The target was DNA polymerase subunit beta from Candidatus Desantisbacteria, possibly a single domain of it. Its site combined a helix face with neighbouring strands and loops, mixing hydrophobic and acidic side chains.

Target sequence: MKDISIIKNENILEIVLEVAKKLENIFKNRLKNVILYGSYARGNYNKESDIDVMALVDISNEELSKYYGIVVDAIFDLEIEHGIIISVIKKNYQDYNKYLNILPFYKNVYNEGINIYGRN

Starting design, a 72-residue minibinder: SIEERIEELYEELMEEYADGFEEVGVSDEMKEFLARKFVNAMRKSPPELWDEAIEEMKEYIDRALRKIARSR

A model of the two together, with the target as the first chain:
Amino acid sequence: MKDISIIKNENILEIVLEVAKKLENIFKNRLKNVILYGSYARGNYNKESDIDVMALVDISNEELSKYYGIVVDAIFDLEIEHGIIISVIKKNYQDYNKYLNILPFYKNVYNEGINIYGRN
Amino acid sequence: SIEERIEELYEELMEEYADGFEEVGVSDEMKEFLARKFVNAMRKSPPELWDEAIEEMKEYIDRALRKIARSR
């Protein structure tokens, strides 16, 4: 997975670091990774593109569903401040690693993604 | 067309929230942001999942309205 140093757009770098900080405040030591993927990770974005983020968390996918509201509330402030859409998907860390070589979506995130937080 | 159907669904959603937007004083800029977020969500979802995407968007808008109302 690509390293955060590859991000040359300073505005995007600032935003993704703030997203990771918000997620760290919510999940604490259970947050394992924050991954930027999609058009911003590929470098083919435009002003209407979402910032796509995957959070890998040491919480079951079933329990992660109850975090929708707190994540939406935390991210909303950043969306309004920067005038940009931020899409956060939360996934169980073990499930991601277990199915990484099987599920096309996980493969794509791994291959094109930029690691913002946690061990690369 | 898919784009025409997405626009129709957006108009229905905005009509549903019209009174809430007025009461809270939601700006045209915020309405435009919500429109962009809705359209992007619909385009990312296959049509058979649009009902779920719409319900998620409604929860987002509800939360946004509560936050804006509290900051007034």
């Amino acid at each position: 997975m690509k390293d955060i140093s590859i991000i040359k757009n300073e505005n995007i770098l600032e935003i993704v670091l703030e997203v990771a900080k918000k997620l760290e405040n919510i999940f604490k030591n259970r947050l394992k990774n924050v991954i930027l993927y999609g058009s911003y990770a590929r470098g083919n974005y435009n002003k209407e593109s979402d910032i796509d983020v995957m959070a890998l968390v040491d919480i079951s996918n079933e329990e992660l569903s109850k975090y929708y509201g707190i994540v939406v509330d935390a991210i909303f402030d950043l969306e309004i401040e920067h005038g940009i859409i931020i899409s956060v998907i939360k996934k169980n860390y073990q499930d991601y690693n277990k199915y990484l070589n099987i599920l096309p979506f996980y493969k794509n995130v791994y291959n094109e993604g930029i690691n913002i937080y946690g061990r690369n | 067309s898919i784009e025409e159907r997405i626009e129709e669904l957006y108009e229905e959603l905005m009509e549903e929230y019209a009174d809430g937007f007025e009461e809270v004083g939601v700006s045209d800029e915020m309405k435009e942001f919500l429109a962009r977020k809705f359209v992007n969500a619909m385009r990312k979802s296959p049509p058979e999942l649009w009902d779920e995407a719409i319900e998620e968007m409604k929860e987002y808008i509800d939360r946004a309205l509560r936050k804006i109302a509290r900051s007034r």

All structures and binding changes here were computed predictions, not experimental observations.

The binder's second helix set M30 and F33 against a hydrophobic patch including target I80, while K37, N40 and K44 reached target E79, E48, D50 and D52. Its third helix, bearing Y60, R63 and K67, lay along the target helix from Y68 to E79. Each round was compared with the best design so far, called the reference.

In round 1, the binder carrying R36A+S45T was predicted to outperform the starting design. R36 had grazed target K47, G83 and I85; alanine only brushed I85, and position 45 stayed out of contact. Binder K37 gained a hydrogen bond to the target's I86 backbone. Trimming a long, underused side chain may have helped, though neither mutation was tested alone. This became the reference.

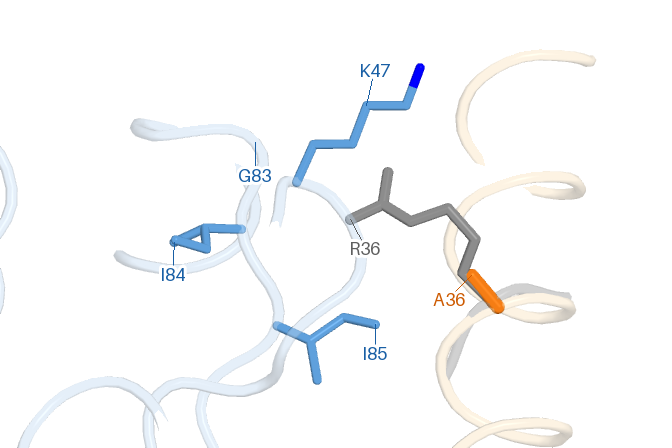
R36A near target K47, G83, I84 and I85, with the old side chain gray, the new one orange and target residues blue. Each close-up shows one of several predicted models, with close polar atoms joined by dashes; the discussion ignores those that don't recur across predictions.

With P47E in round 2, the binder was predicted to bind far worse, and could no longer be reliably placed. P47 had no lasting target contact, so any effect was probably indirect: proline may have helped set the start of the third helix.

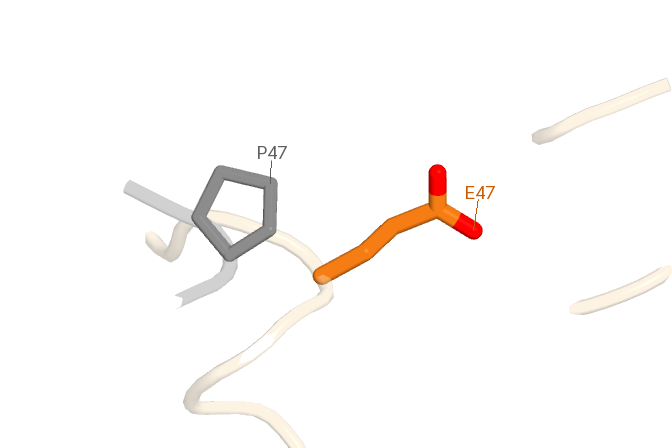
P47E, with no target residue close enough to draw.

In round 3, F33H+R63V+A64V+K67R made the binder looser in the prediction. The more polar H33 kept target E79 but lost I80 and I85, and V63 could not form the salt bridge to target D73. R67 bridged both D73 and D77. V64 still touched target F76, but binder Y60 no longer did. The lost hydrophobic packing plausibly outweighed any gain.

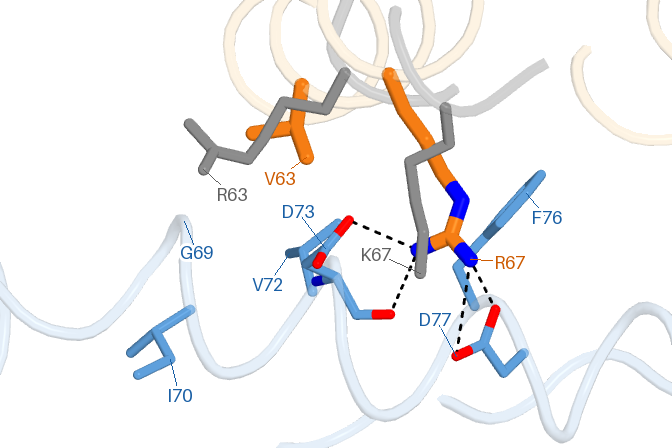
K67R and R63V beside target V72, D73, F76 and D77.

Round 4 built F33Y+E56L+Y60W+R63L from the reference, giving a far weaker predicted binder with no dependable placement. The mutations removed Y60's hydroxyl, which had bonded to target E79, and R63's charge, which had paired with target D73. Blame could not be divided among the four.

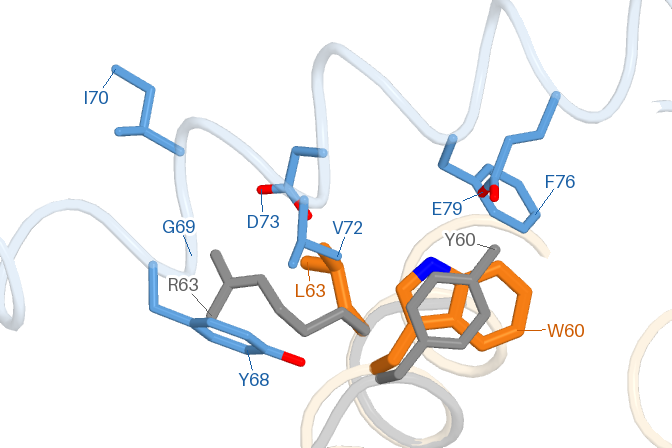
R63L and Y60W, laid onto the earlier design's pose, near target V72, D73, F76 and E79.

The binder carrying G20R, in round 5, was predicted to outperform the reference by a wide margin. Neither residue made steady target contact. Replacing flexible glycine may have stabilised the first helix, and added positive charge may have suited the acidic site. G20R was carried forward.

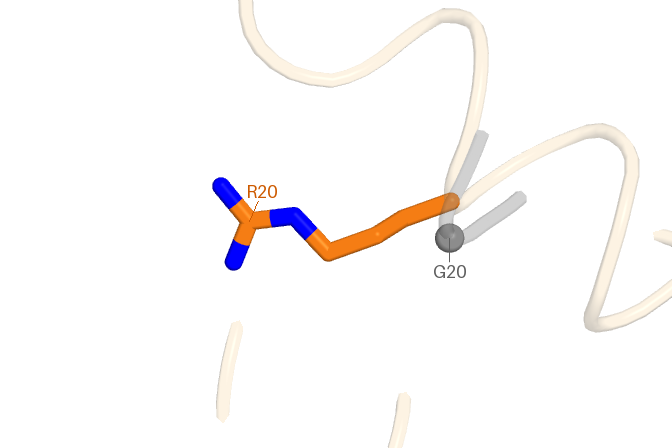
G20R, with no target residue in drawing range.

With D28E+L49Y in round 6, the binder was expected to bind about equally well. Both positions stayed off the interface, and neither mutation was kept.

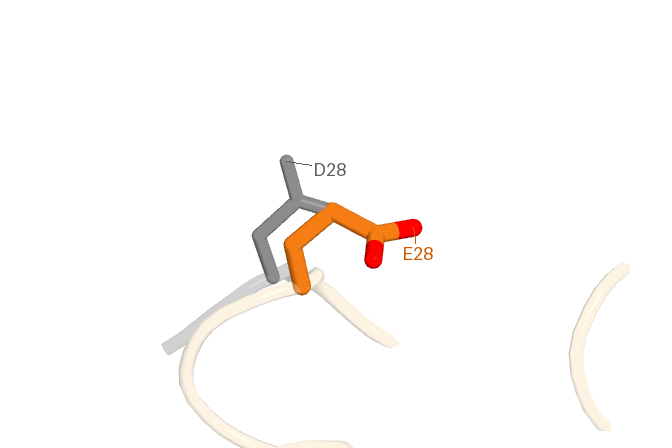
D28E, with no target residue nearby.

In round 7, I2V left the modelled binder neither tighter nor looser. It shortened a first-helix side chain that did not engage the target, and the reference stood.

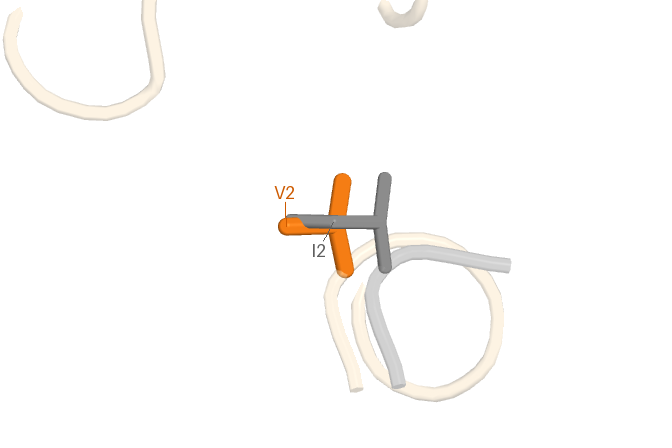
I2V, with no target residue near enough to show.

The Y60L+K67T variant of round 8 was a much weaker binder by prediction, and its position became uncertain. Y60 had rested on target V72 and F76 while bonding to E79; K67 had lain across F76 to reach D77. Leucine lacked the ring and hydroxyl, and threonine the length and charge, to do the same.

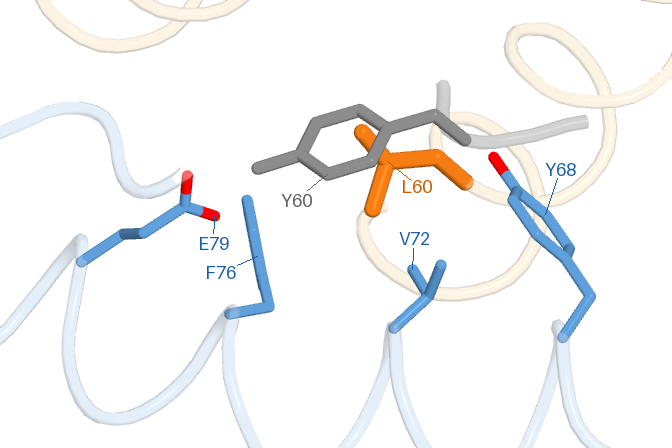
Y60L beside target Y68, V72, F76 and E79.

In round 9, the binder carrying M57Q+S71A was predicted to roughly match the reference. Although on the third helix, neither position held a target contact before or after. The pair was dropped.

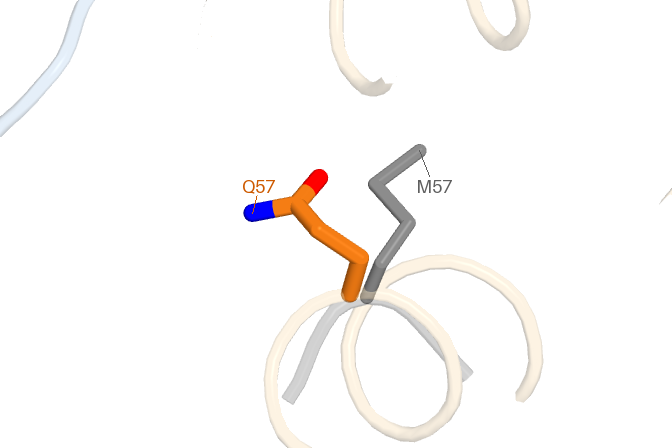
M57Q, with no target residue in range.

With E56I+R63N in round 10, predicted binding was far worse, and the model found no trustworthy arrangement. E56 had lain against target Y68 and bonded to it through its own backbone. R63 had stretched over target G69 and V72 to D73, a salt bridge that short, neutral asparagine could not supply. Either change could have been responsible.

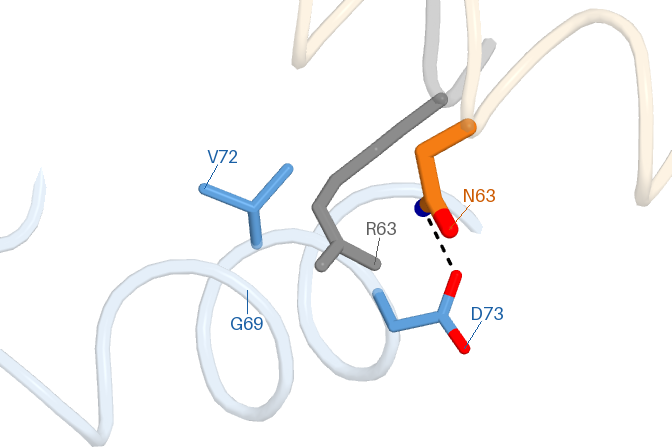
R63N near target G69, V72 and D73.

In round 11, M30I made the binder looser, as computed. Methionine had nestled against target F76 and I80, whereas isoleucine only grazed I80. Binder F33 picked up target I80 and K67 picked up D73, but K37 lost its bond to the I86 backbone. A long, flexible side chain apparently reached this patch better than a branched one.

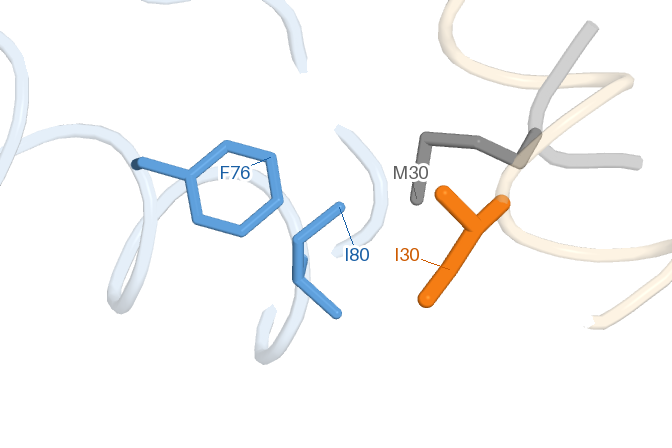
M30I beside target F76 and I80.

Round 12 made F33L+E59D from the reference, and this was by far the weaker predicted binder. L33 still met target E79 and I85, while the shorter D59 nearly lost target Y68. These modest contact changes did not explain so large a drop.

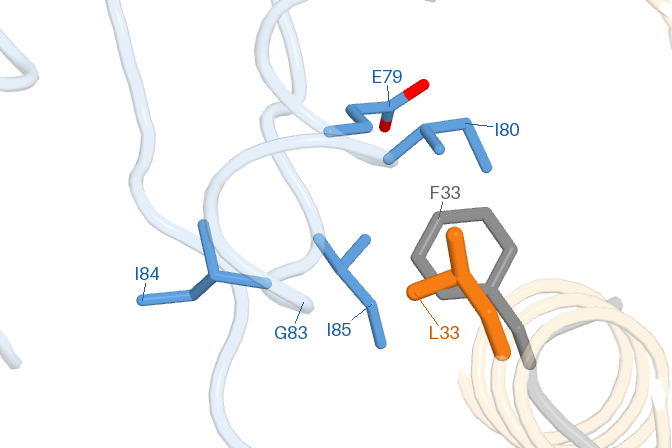
F33L among target E79, I80, G83, I84 and I85.

The binder carrying Y60N, in round 13, was predicted to underperform the reference severely, with no credible docking. This isolated position 60. Asparagine could form hydrogen bonds, but was presumably too small to cover target V72 and F76 while reaching E79.

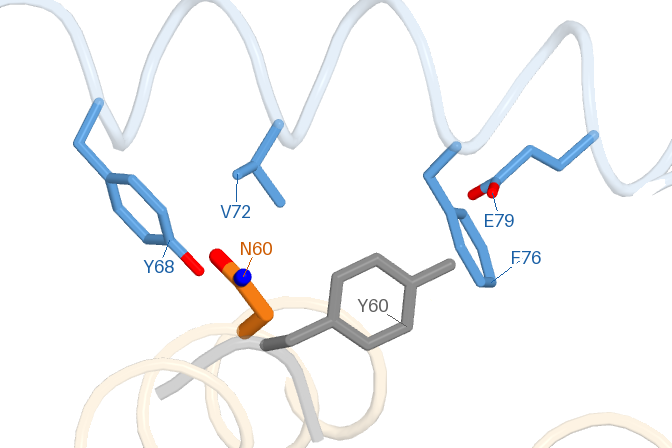
Y60N, laid onto the earlier design's pose, near target Y68, V72, F76 and E79.

With K44R+E56W+E59Q+K67R in round 14, the binder was expected to bind worse. R44 kept target D50 but traded D52 for S87. W56 moved to target V72 and Q59 lost contact, so both released Y68. R67 kept target D77 but exchanged D73 and F76 for I80. Binder F33 and Y60 found new packing, yet Y60 left target V72, and K37 and N40 lost bonds to the target backbone, suggesting a shifted, poorer fit.

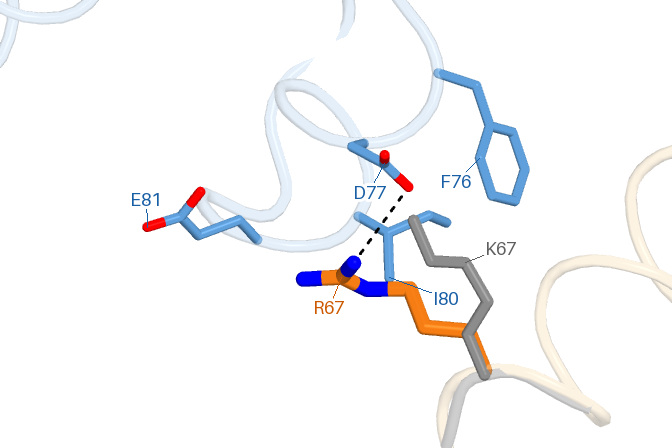
K67R, with the old binder laid onto the new pose, near target F76, D77, I80 and E81.

In round 15, M30W+F33L+A36Y+Y60R made the binder far looser in the model, which could not settle on a placement. The set added bulk at 30 and 36 and removed the rings at 33 and 60, all around the target's hydrophobic patch. Losing Y60 might have sufficed.

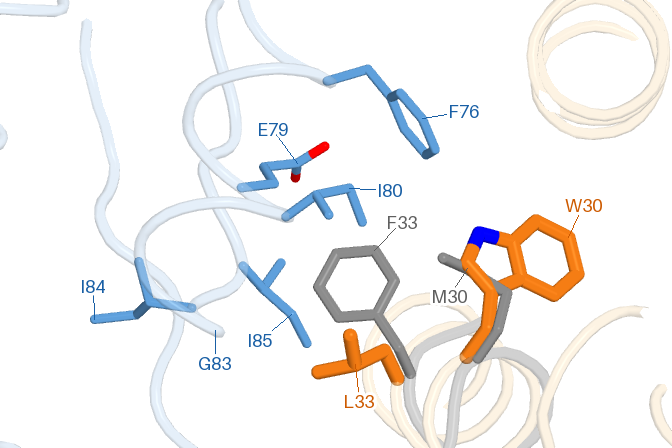
F33L and M30W, laid onto the earlier design's pose, near target F76, I80, I84 and I85.

The D19E variant of round 16 was predicted to be neither stronger nor weaker. It preserved the charge at a first-helix position that made no target contact, and was not kept.

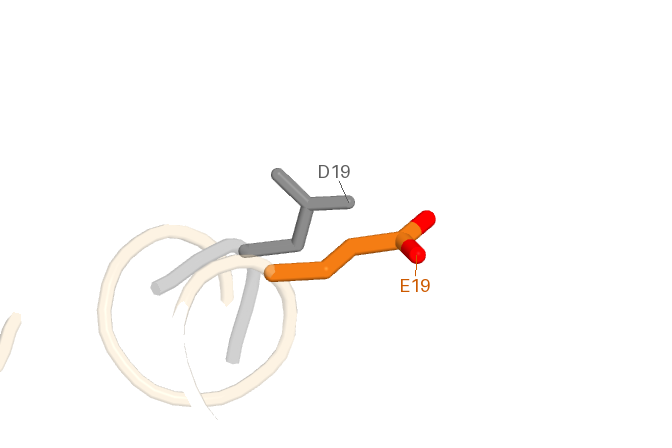
D19E, with no target residue close by.

In round 17, the binder carrying Y17R+F21V+V24I+R70A was predicted to outperform the reference. None of these positions steadily touched the target. However, binder F33 gained target I84 and binder I68 gained target F76, while K67 lost its bond to the D73 backbone. Repacking within the binder may have seated its helices better, though no single mutation could be credited. This became the reference.

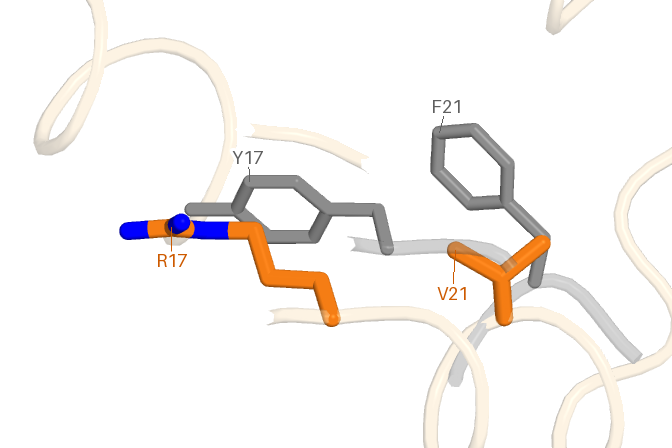
Y17R and F21V, with no target residue within drawing distance.

With F33Y+N40A in round 18, the binder was predicted to bind far worse. Y33 gained a hydrogen bond to target E79 but lost I84. N40 had only skimmed target E48, D50 and I85, and alanine just brushed D50. A hydroxyl may have been unwelcome among the isoleucines, but the contacts explained little of the drop's size.

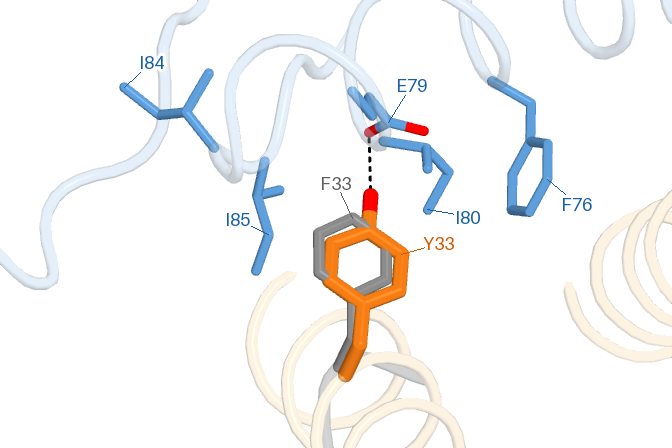
F33Y among target F76, E79, I80, I84 and I85.

The best design was that of round 17, carrying Y17R+G20R+F21V+V24I+R36A+S45T+R70A. It was predicted to bind far better than the start, through a confidently modelled interface.

Final design: SIEERIEELYEELMEERADRVEEIGVSDEMKEFLAAKFVNAMRKTPPELWDEAIEEMKEYIDRALRKIAASR

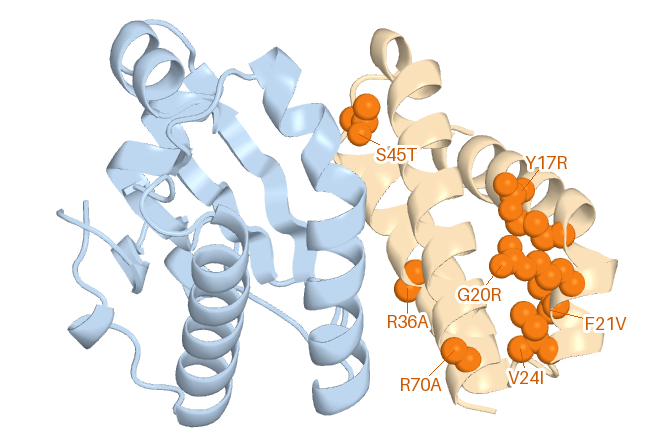
The final complex, with the target pale blue, the binder pale orange and side chains differing from the start as orange spheres.

For this target, the predictions favored hydrophobic cover for F76, I80, I84 and I85, supplied by the binder's flexible M30 and aromatic F33, with A64 and I68 against F76. Binder position 60 needed tyrosine's combination of ring and hydroxyl, judging by the failure of every variant that replaced it. Around this core, long positive side chains matched the target's acids: K37 with E79, K44 with D50 and D52, R63 with D73, and K67 with D77. Binder E56 and E59 flanked target Y68. Evidence for the charged positions and F33 came only from combined mutations.

The predictions argued against shortening or neutralising these side chains, branching at 30, or swapping P47 for glutamate. They favored keeping the main contact residues and tuning the scaffold behind them, above all with arginine in place of the helical glycine at 20.